# Tuning a nanobody against a DUF2007 protein

The target is a DUF2007 domain-containing protein from Bacteroidaceae, possibly just one domain of it: MEENVFESLVEVFRGNLWEAELIKGLLESAGVESMIKDETLSAVTSPYANMGGNVLVLVNKEEEVYAKEVVARRSV

The binder starts as this nanobody, numbered sequentially along its chain: QVQLVESGGGLVQAEGSLRLSCLVSGDISNASWMGWYRQAPGKQREFVARILSSGPTFYADSVRGRFTISKDNSKKTLYLQMGSLQPEDTAVYYCRLRLSRSYWGQGTQVTVSS

Structure prediction before any mutation:
């Protein structure tokens, strides 16, 4: 197992599950590996629970700038 | 078993051009994509360009329109044609191959003087 791989993950998007899955699909189609971290369960005790989702899309830090460019372009 | 060797770096004047090459050895028949990354002094390594095994190419906004990624499957070589170079492009450029895991070359220095 390669050490420190998950220490380099950064958040590039947060939203509900369907938004996160859409973002993940866009990133993966561009060759950017990404991980969904569904914090909905951990957010059950949060004032944000069920109001907009709490699902993160994470990428390796070396992809952060590009991934944010991809996320930004989708909103146009 | 898989090895990547970059070449083609060097010193170039602003607005100049360079072509980087990456020679790949080993079995790459199942590679998902190949790409270029760069790391400037004191900065994090960042994505530059990627070519999927299916053909599509992708570029960081900072290089779009100036750089062209390509490959020659018969020579197992990945290329990065770099045009309109600026001092901000100064970095060590790394070739990357994605199979079951990523493989990285050792890098080639590109220095752009004004």

The site is largely acidic. It spans the target's N-terminal residues M1 to V5, a helix end and loop from S29 to E33, and N60 with the helix running from K61 to R73. Initially, binder R45 and R96 pair with target E62, R50 and R96 with E63, and R98 with E33.

All structures and binding outcomes here come from computation, not experiment. Each step changes binder residues in the parent, the best design so far, and the contacts named are target residues.

## 1. T57I, S102K and Y103F

T57 in CDR2 and S102 and Y103 in CDR3 have no steady contacts. Can changing them matter?

The predicted effect is positive, and this becomes the parent. K102 pairs with E62, packs against V5 and hydrogen-bonds to the E3 and V5 backbones. F103 rests on E2, while I57 stays out of contact. Binder R45 gains E3, R101 gains E2 and W33 gains E33, though R96 loses E63. Engaging the acidic N-terminus probably helps, but no change is isolated.

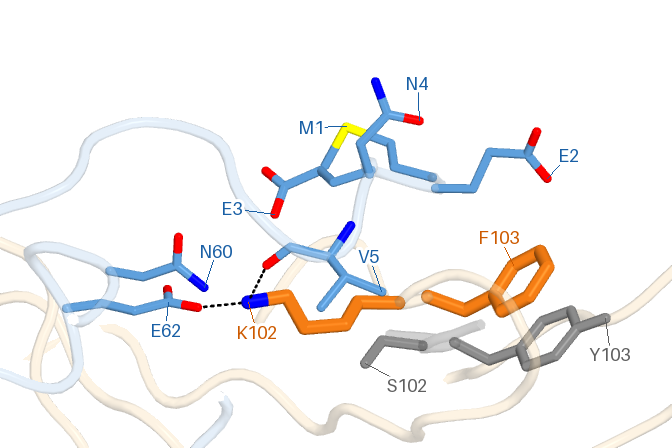
S102K and Y103F near target E2, E3, V5 and E62, with old side chains gray, new ones orange and target residues blue. Throughout, dashed lines are the polar contacts of just the one model drawn; the text follows the consensus of the predictions, so the two can differ.

## 2. R101N and K102L

R101 forms a salt bridge with E2, and K102 engages E3, V5 and E62. Will neutral residues do?

The pair is predicted to be very harmful, and the parent stays. No reliable pose emerges, plausibly because two positive charges vanish beside the glutamates.

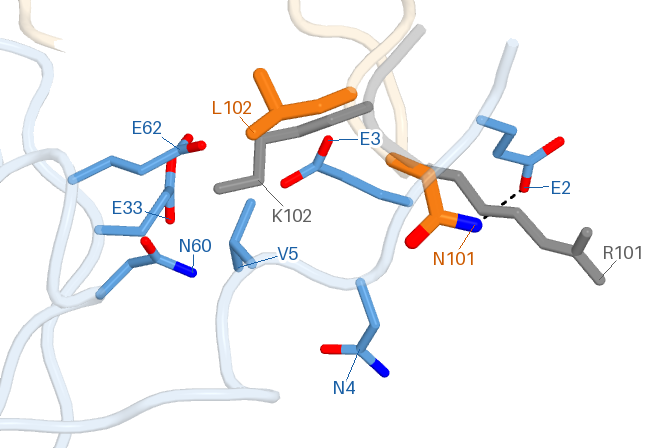
R101N and K102L near target E2, E3, V5 and E62.

## 3. R96K and R101G

R96 pairs with E3 and E62, and R101 with E2. What happens with a lysine at one and no side chain at the other?

Together they are predicted to be helpful, and both carry forward. K96 keeps its partners, G101 only grazes E3, and K102 adds a salt bridge to E3. Lysine may fit this charged cluster better. R101 appears dispensable here, which casts suspicion on K102L in step 2.

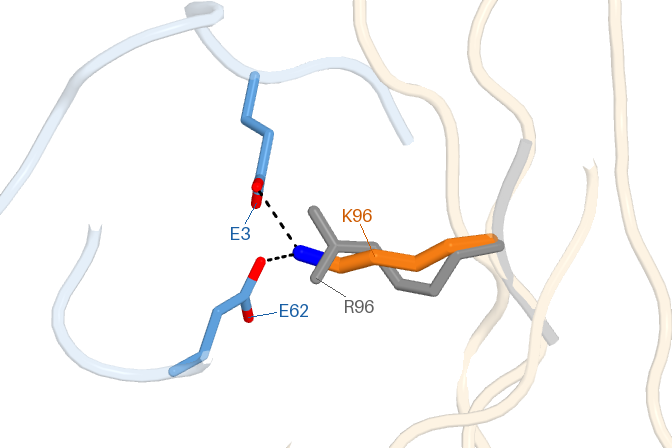
R96K beside target E3 and E62.

## 4. R50K, L52M and R98T

R50 pairs with E63, hydrogen-bonds to the A30 backbone and lies against G31. L52 brushes S29 to G31, and R98 pairs with E33. Can all three be replaced?

The predicted effect is strongly negative, with no dependable pose. Threonine cannot form a salt bridge, and lysine may not reproduce R50's reach to several partners.

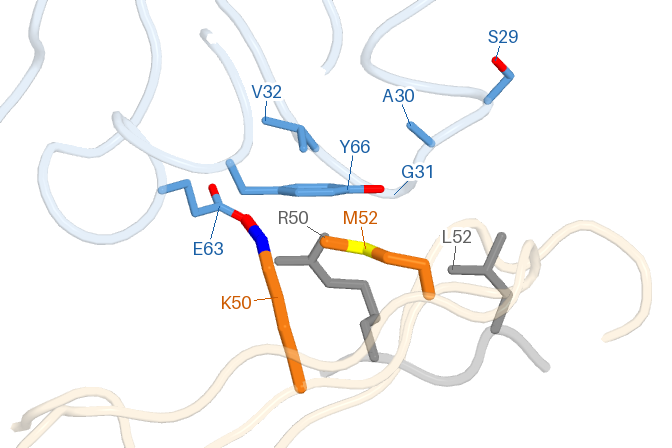
R50K and L52M near target S29 to V32 and E63.

## 5. L52K and F58V

L52 lightly touches S29 to G31, and F58 packs against A30. How does this patch take a charge and a smaller hydrophobic residue?

These changes are predicted to be severely harmful, leaving the binding position uncertain. Valine may fall short of A30, and lysine may suit this uncharged stretch poorly.

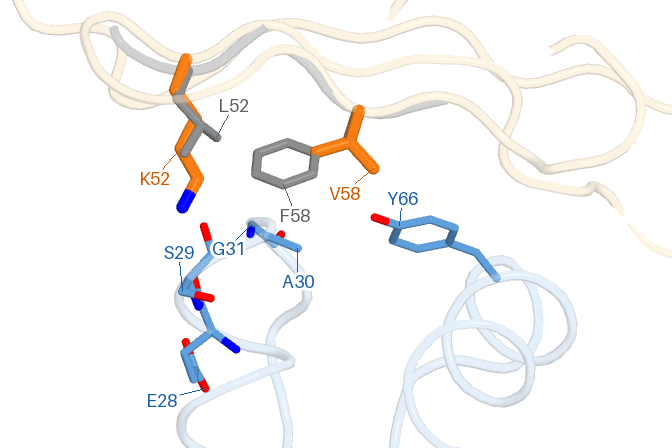
L52K and F58V near target S29, A30 and G31, with the variant laid onto the earlier design's pose.

## 6. R50V, F58Y and R98V

R50 and R98 pair with E63 and E33, while F58 covers A30. Can valines and a tyrosine take over?

The predicted effect is heavily negative, and no convincing complex forms. Losing the salt bridges is a likelier cause than the added hydroxyl.

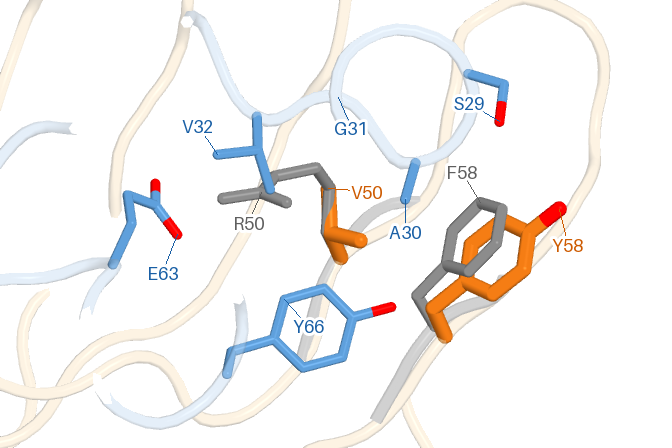
R50V and F58Y near target A30, G31 and E63, with the variant laid onto the earlier design's pose.

## 7. L52G and Y59W

L52 skims S29 to G31, and Y59 skims Y66. Are such peripheral positions free to vary?

This combination is predicted to be very harmful and gives no reliable pose. The faint contacts do not explain it, though CDR2's shape might be disturbed.

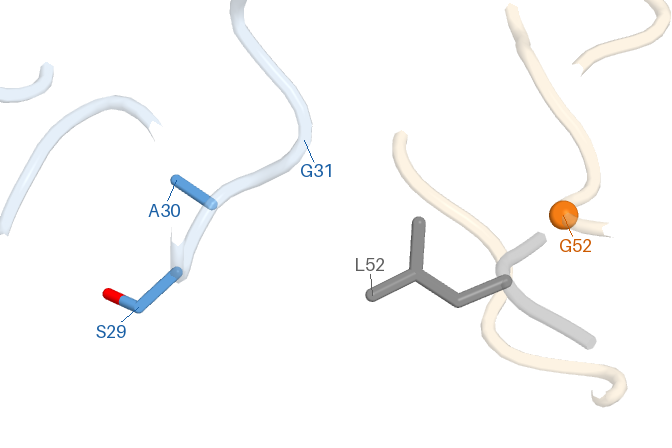
L52G beside target S29, A30 and G31.

## 8. R98K and S100A

R98 pairs with E33, and S100 grazes V5. Is keeping the charge enough?

The predicted effect is negative. K98 hardly reaches E33, and A100 has no steady contact. K102 picks up E33 but loses its E3 salt bridge and V5 hydrogen bond, and R45 also loses E3. Arginine's longer reach may keep this network in order.

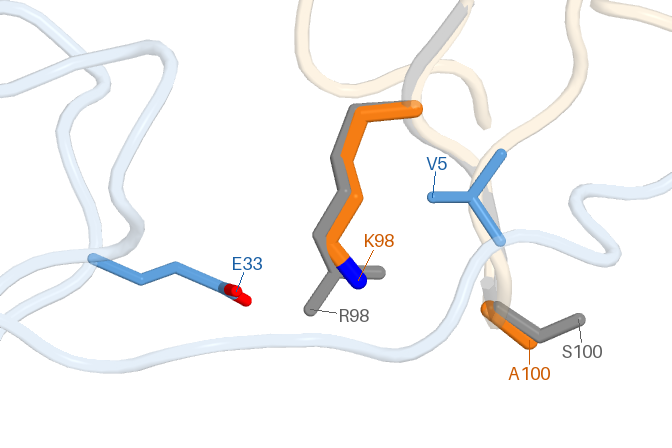
R98K and S100A near target V5 and E33.

## 9. S100N, K102A and F103P

S100 grazes V5, K102 holds E3, V5 and E62, and F103 rests on E2. What does reworking this stretch do?

It is predicted to be harmful. N100 only brushes E2, and A102 and P103 make no lasting contacts. R98 now packs against E33, but R45 loses E3 and E62, and K96 loses E3. The hold on the N-terminus seems to support neighboring salt bridges.

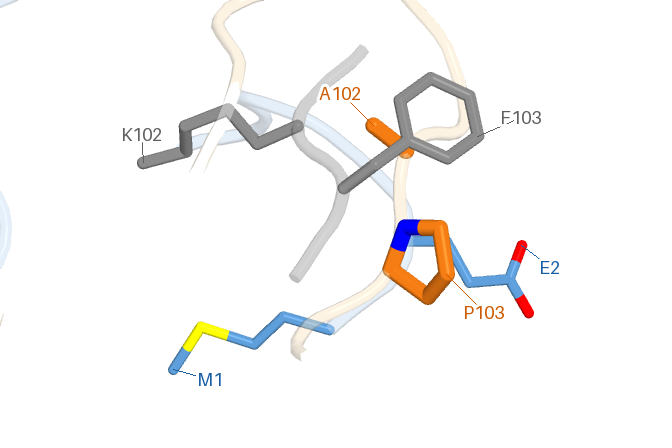
K102A and F103P near target M1 and E2, with the old binder laid onto the new pose.

## 10. F58L and K96H

F58 covers A30, and K96 pairs with E3 and E62. How do leucine and histidine compare?

The predicted effect is sharply negative, with no trustworthy pose. Histidine is shorter than lysine and mostly uncharged at neutral pH, so it probably serves the glutamates poorly.

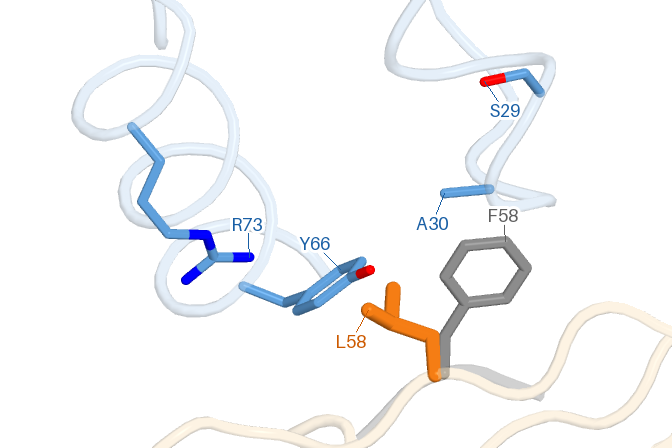
F58L near target A30 and Y66, with the variant laid onto the earlier design's pose.

## 11. F58L and S100R

F58 packs against A30, and S100 is marginally in contact with V5. What if the same leucine comes with an extra positive charge?

The pair is predicted to be harmful. L58 still reaches A30, suggesting that K96H deepened the previous loss. R100 finds no steady partner. R50 gains a hydrogen bond to the G31 backbone, but K102 trades its E3 salt bridge for E33 and leaves V5. Added charge may be useful only where it meets a partner.

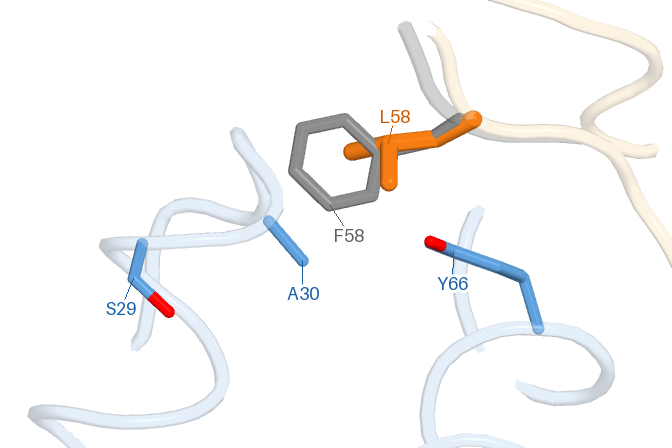
F58L near target S29, A30 and Y66.

## 12. F58Y, Y59E and F103L

F58 sits on A30, Y59 brushes Y66, and F103 lies on E2. How does exchanging these aromatics turn out?

The predicted effect is negative. Y58 keeps A30 and adds a hydrogen bond to the S29 backbone, while E59 still brushes Y66. However, L103 leaves E2, and K96 and K102 lose their E3 salt bridges. The weaker N-terminal hold may outweigh the new bond.

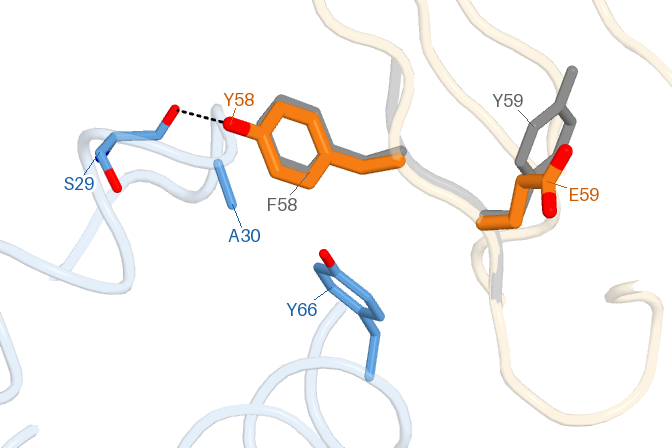
F58Y and Y59E near target S29, A30 and Y66.

## 13. K96R and R98K

K96 pairs with E3 and E62, and R98 with E33. Can they swap side chains?

Although charge is conserved, the swap is predicted to be very harmful, and no reliable pose remains. Each residue has appeared in a docked design before, so earlier contacts do not fully explain this. Side-chain geometry probably matters alongside charge.

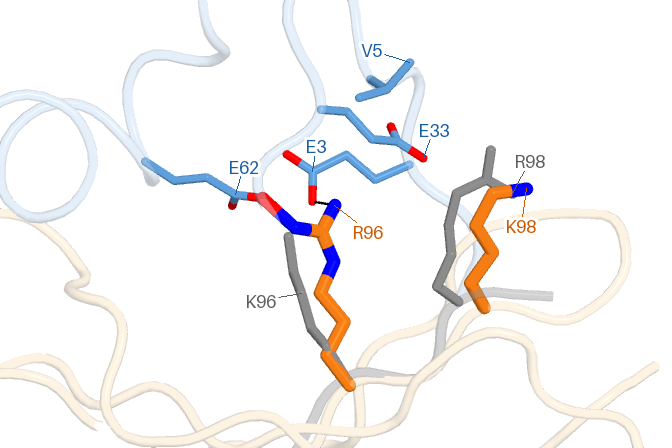
K96R and R98K near target E3, E33 and E62.

## 14. W33Y and F58A

W33 hydrogen-bonds to the G31 backbone, and F58 covers A30. Will smaller side chains serve?

The predicted effect is strongly negative, leaving the pose unresolved. Tyrosine puts its hydrogen-bond donor elsewhere and alanine offers little packing, so both may loosen the hold on this turn.

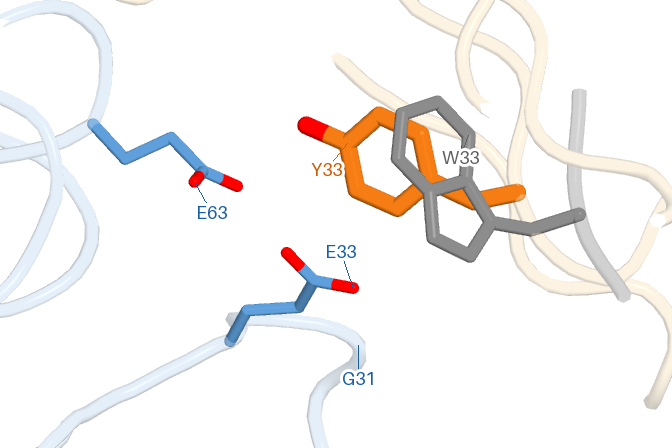
W33Y near target G31, E33 and E63.

## 15. L52P and F103V

L52 grazes S29 to G31, and F103 rests on E2. What do proline and valine bring?

They are predicted to be severely harmful, with no convincing pose. Proline may distort CDR2, and valine may be too short for E2.

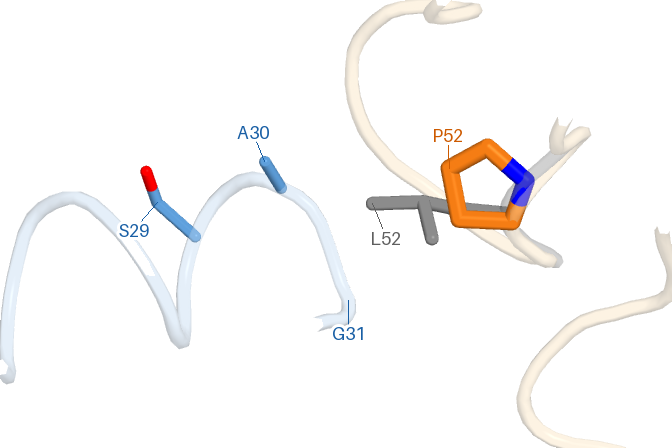
L52P near target S29, A30 and G31, with the variant laid onto the earlier design's pose.

## 16. Y59F and G101R

Y59 lightly touches Y66, and G101 lightly touches E3. What follows from removing a hydroxyl and restoring the arginine?

The changes are predicted to be helpful, and both are kept. F59 still just brushes Y66. R101 pairs with E2, hydrogen-bonds to N4 and packs along E2 to N4, while R98 settles against V5. These contacts suggest that R101 contributes and that R96K drove step 3's gain, though neither is tested alone.

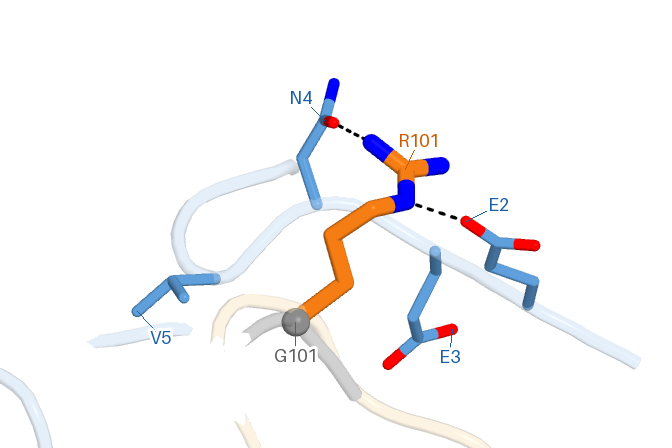
G101R beside target E2, E3, N4 and V5.

## What this target wants

The best design comes from step 16: QVQLVESGGGLVQAEGSLRLSCLVSGDISNASWMGWYRQAPGKQREFVARILSSGPIFFADSVRGRFTISKDNSKKTLYLQMGSLQPEDTAVYYCKLRLSRKFWGQGTQVTVSS

It carries T57I, Y59F, R96K, S102K and Y103F. It is predicted to bind far better than the start, with a confidently modelled interface.

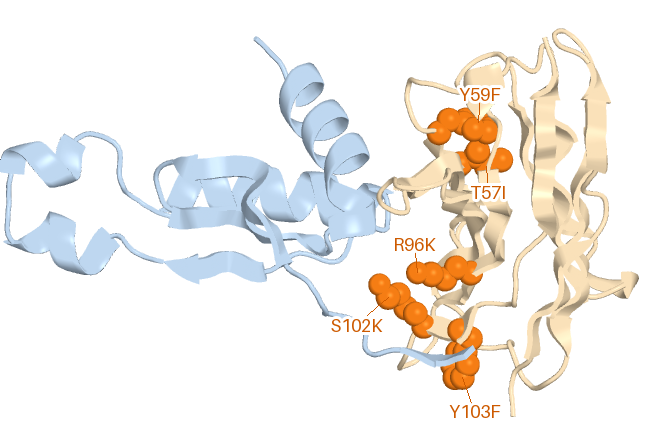
The final complex, with the target pale blue, the binder pale orange and side chains that differ from the start as orange spheres.

The predictions favor long, positive side chains placed against specific target glutamates: binder R45, K96 and K102 at E3 and E62, R50 at E63, R98 at E33, and R101 at E2. They also favor engaging the target's N-terminus, through backbone hydrogen bonds from K102 and W104 and packing by F103.

Aromatics carry much of the rest, with binder W33 at target G31 and E33, F58 at A30, Y37 at E63, and F47 at E62 and Y66. Binder D61 pairs with target R73.

The predictions discourage neutralizing positions 50, 96, 98 or 102, treating lysine and arginine as interchangeable, adding charge without a partner, and shrinking W33, F58 or F103. Every variant replacing L52 also fares far worse, despite its light contact. Because changes always come in groups, these preferences for individual positions remain inferences.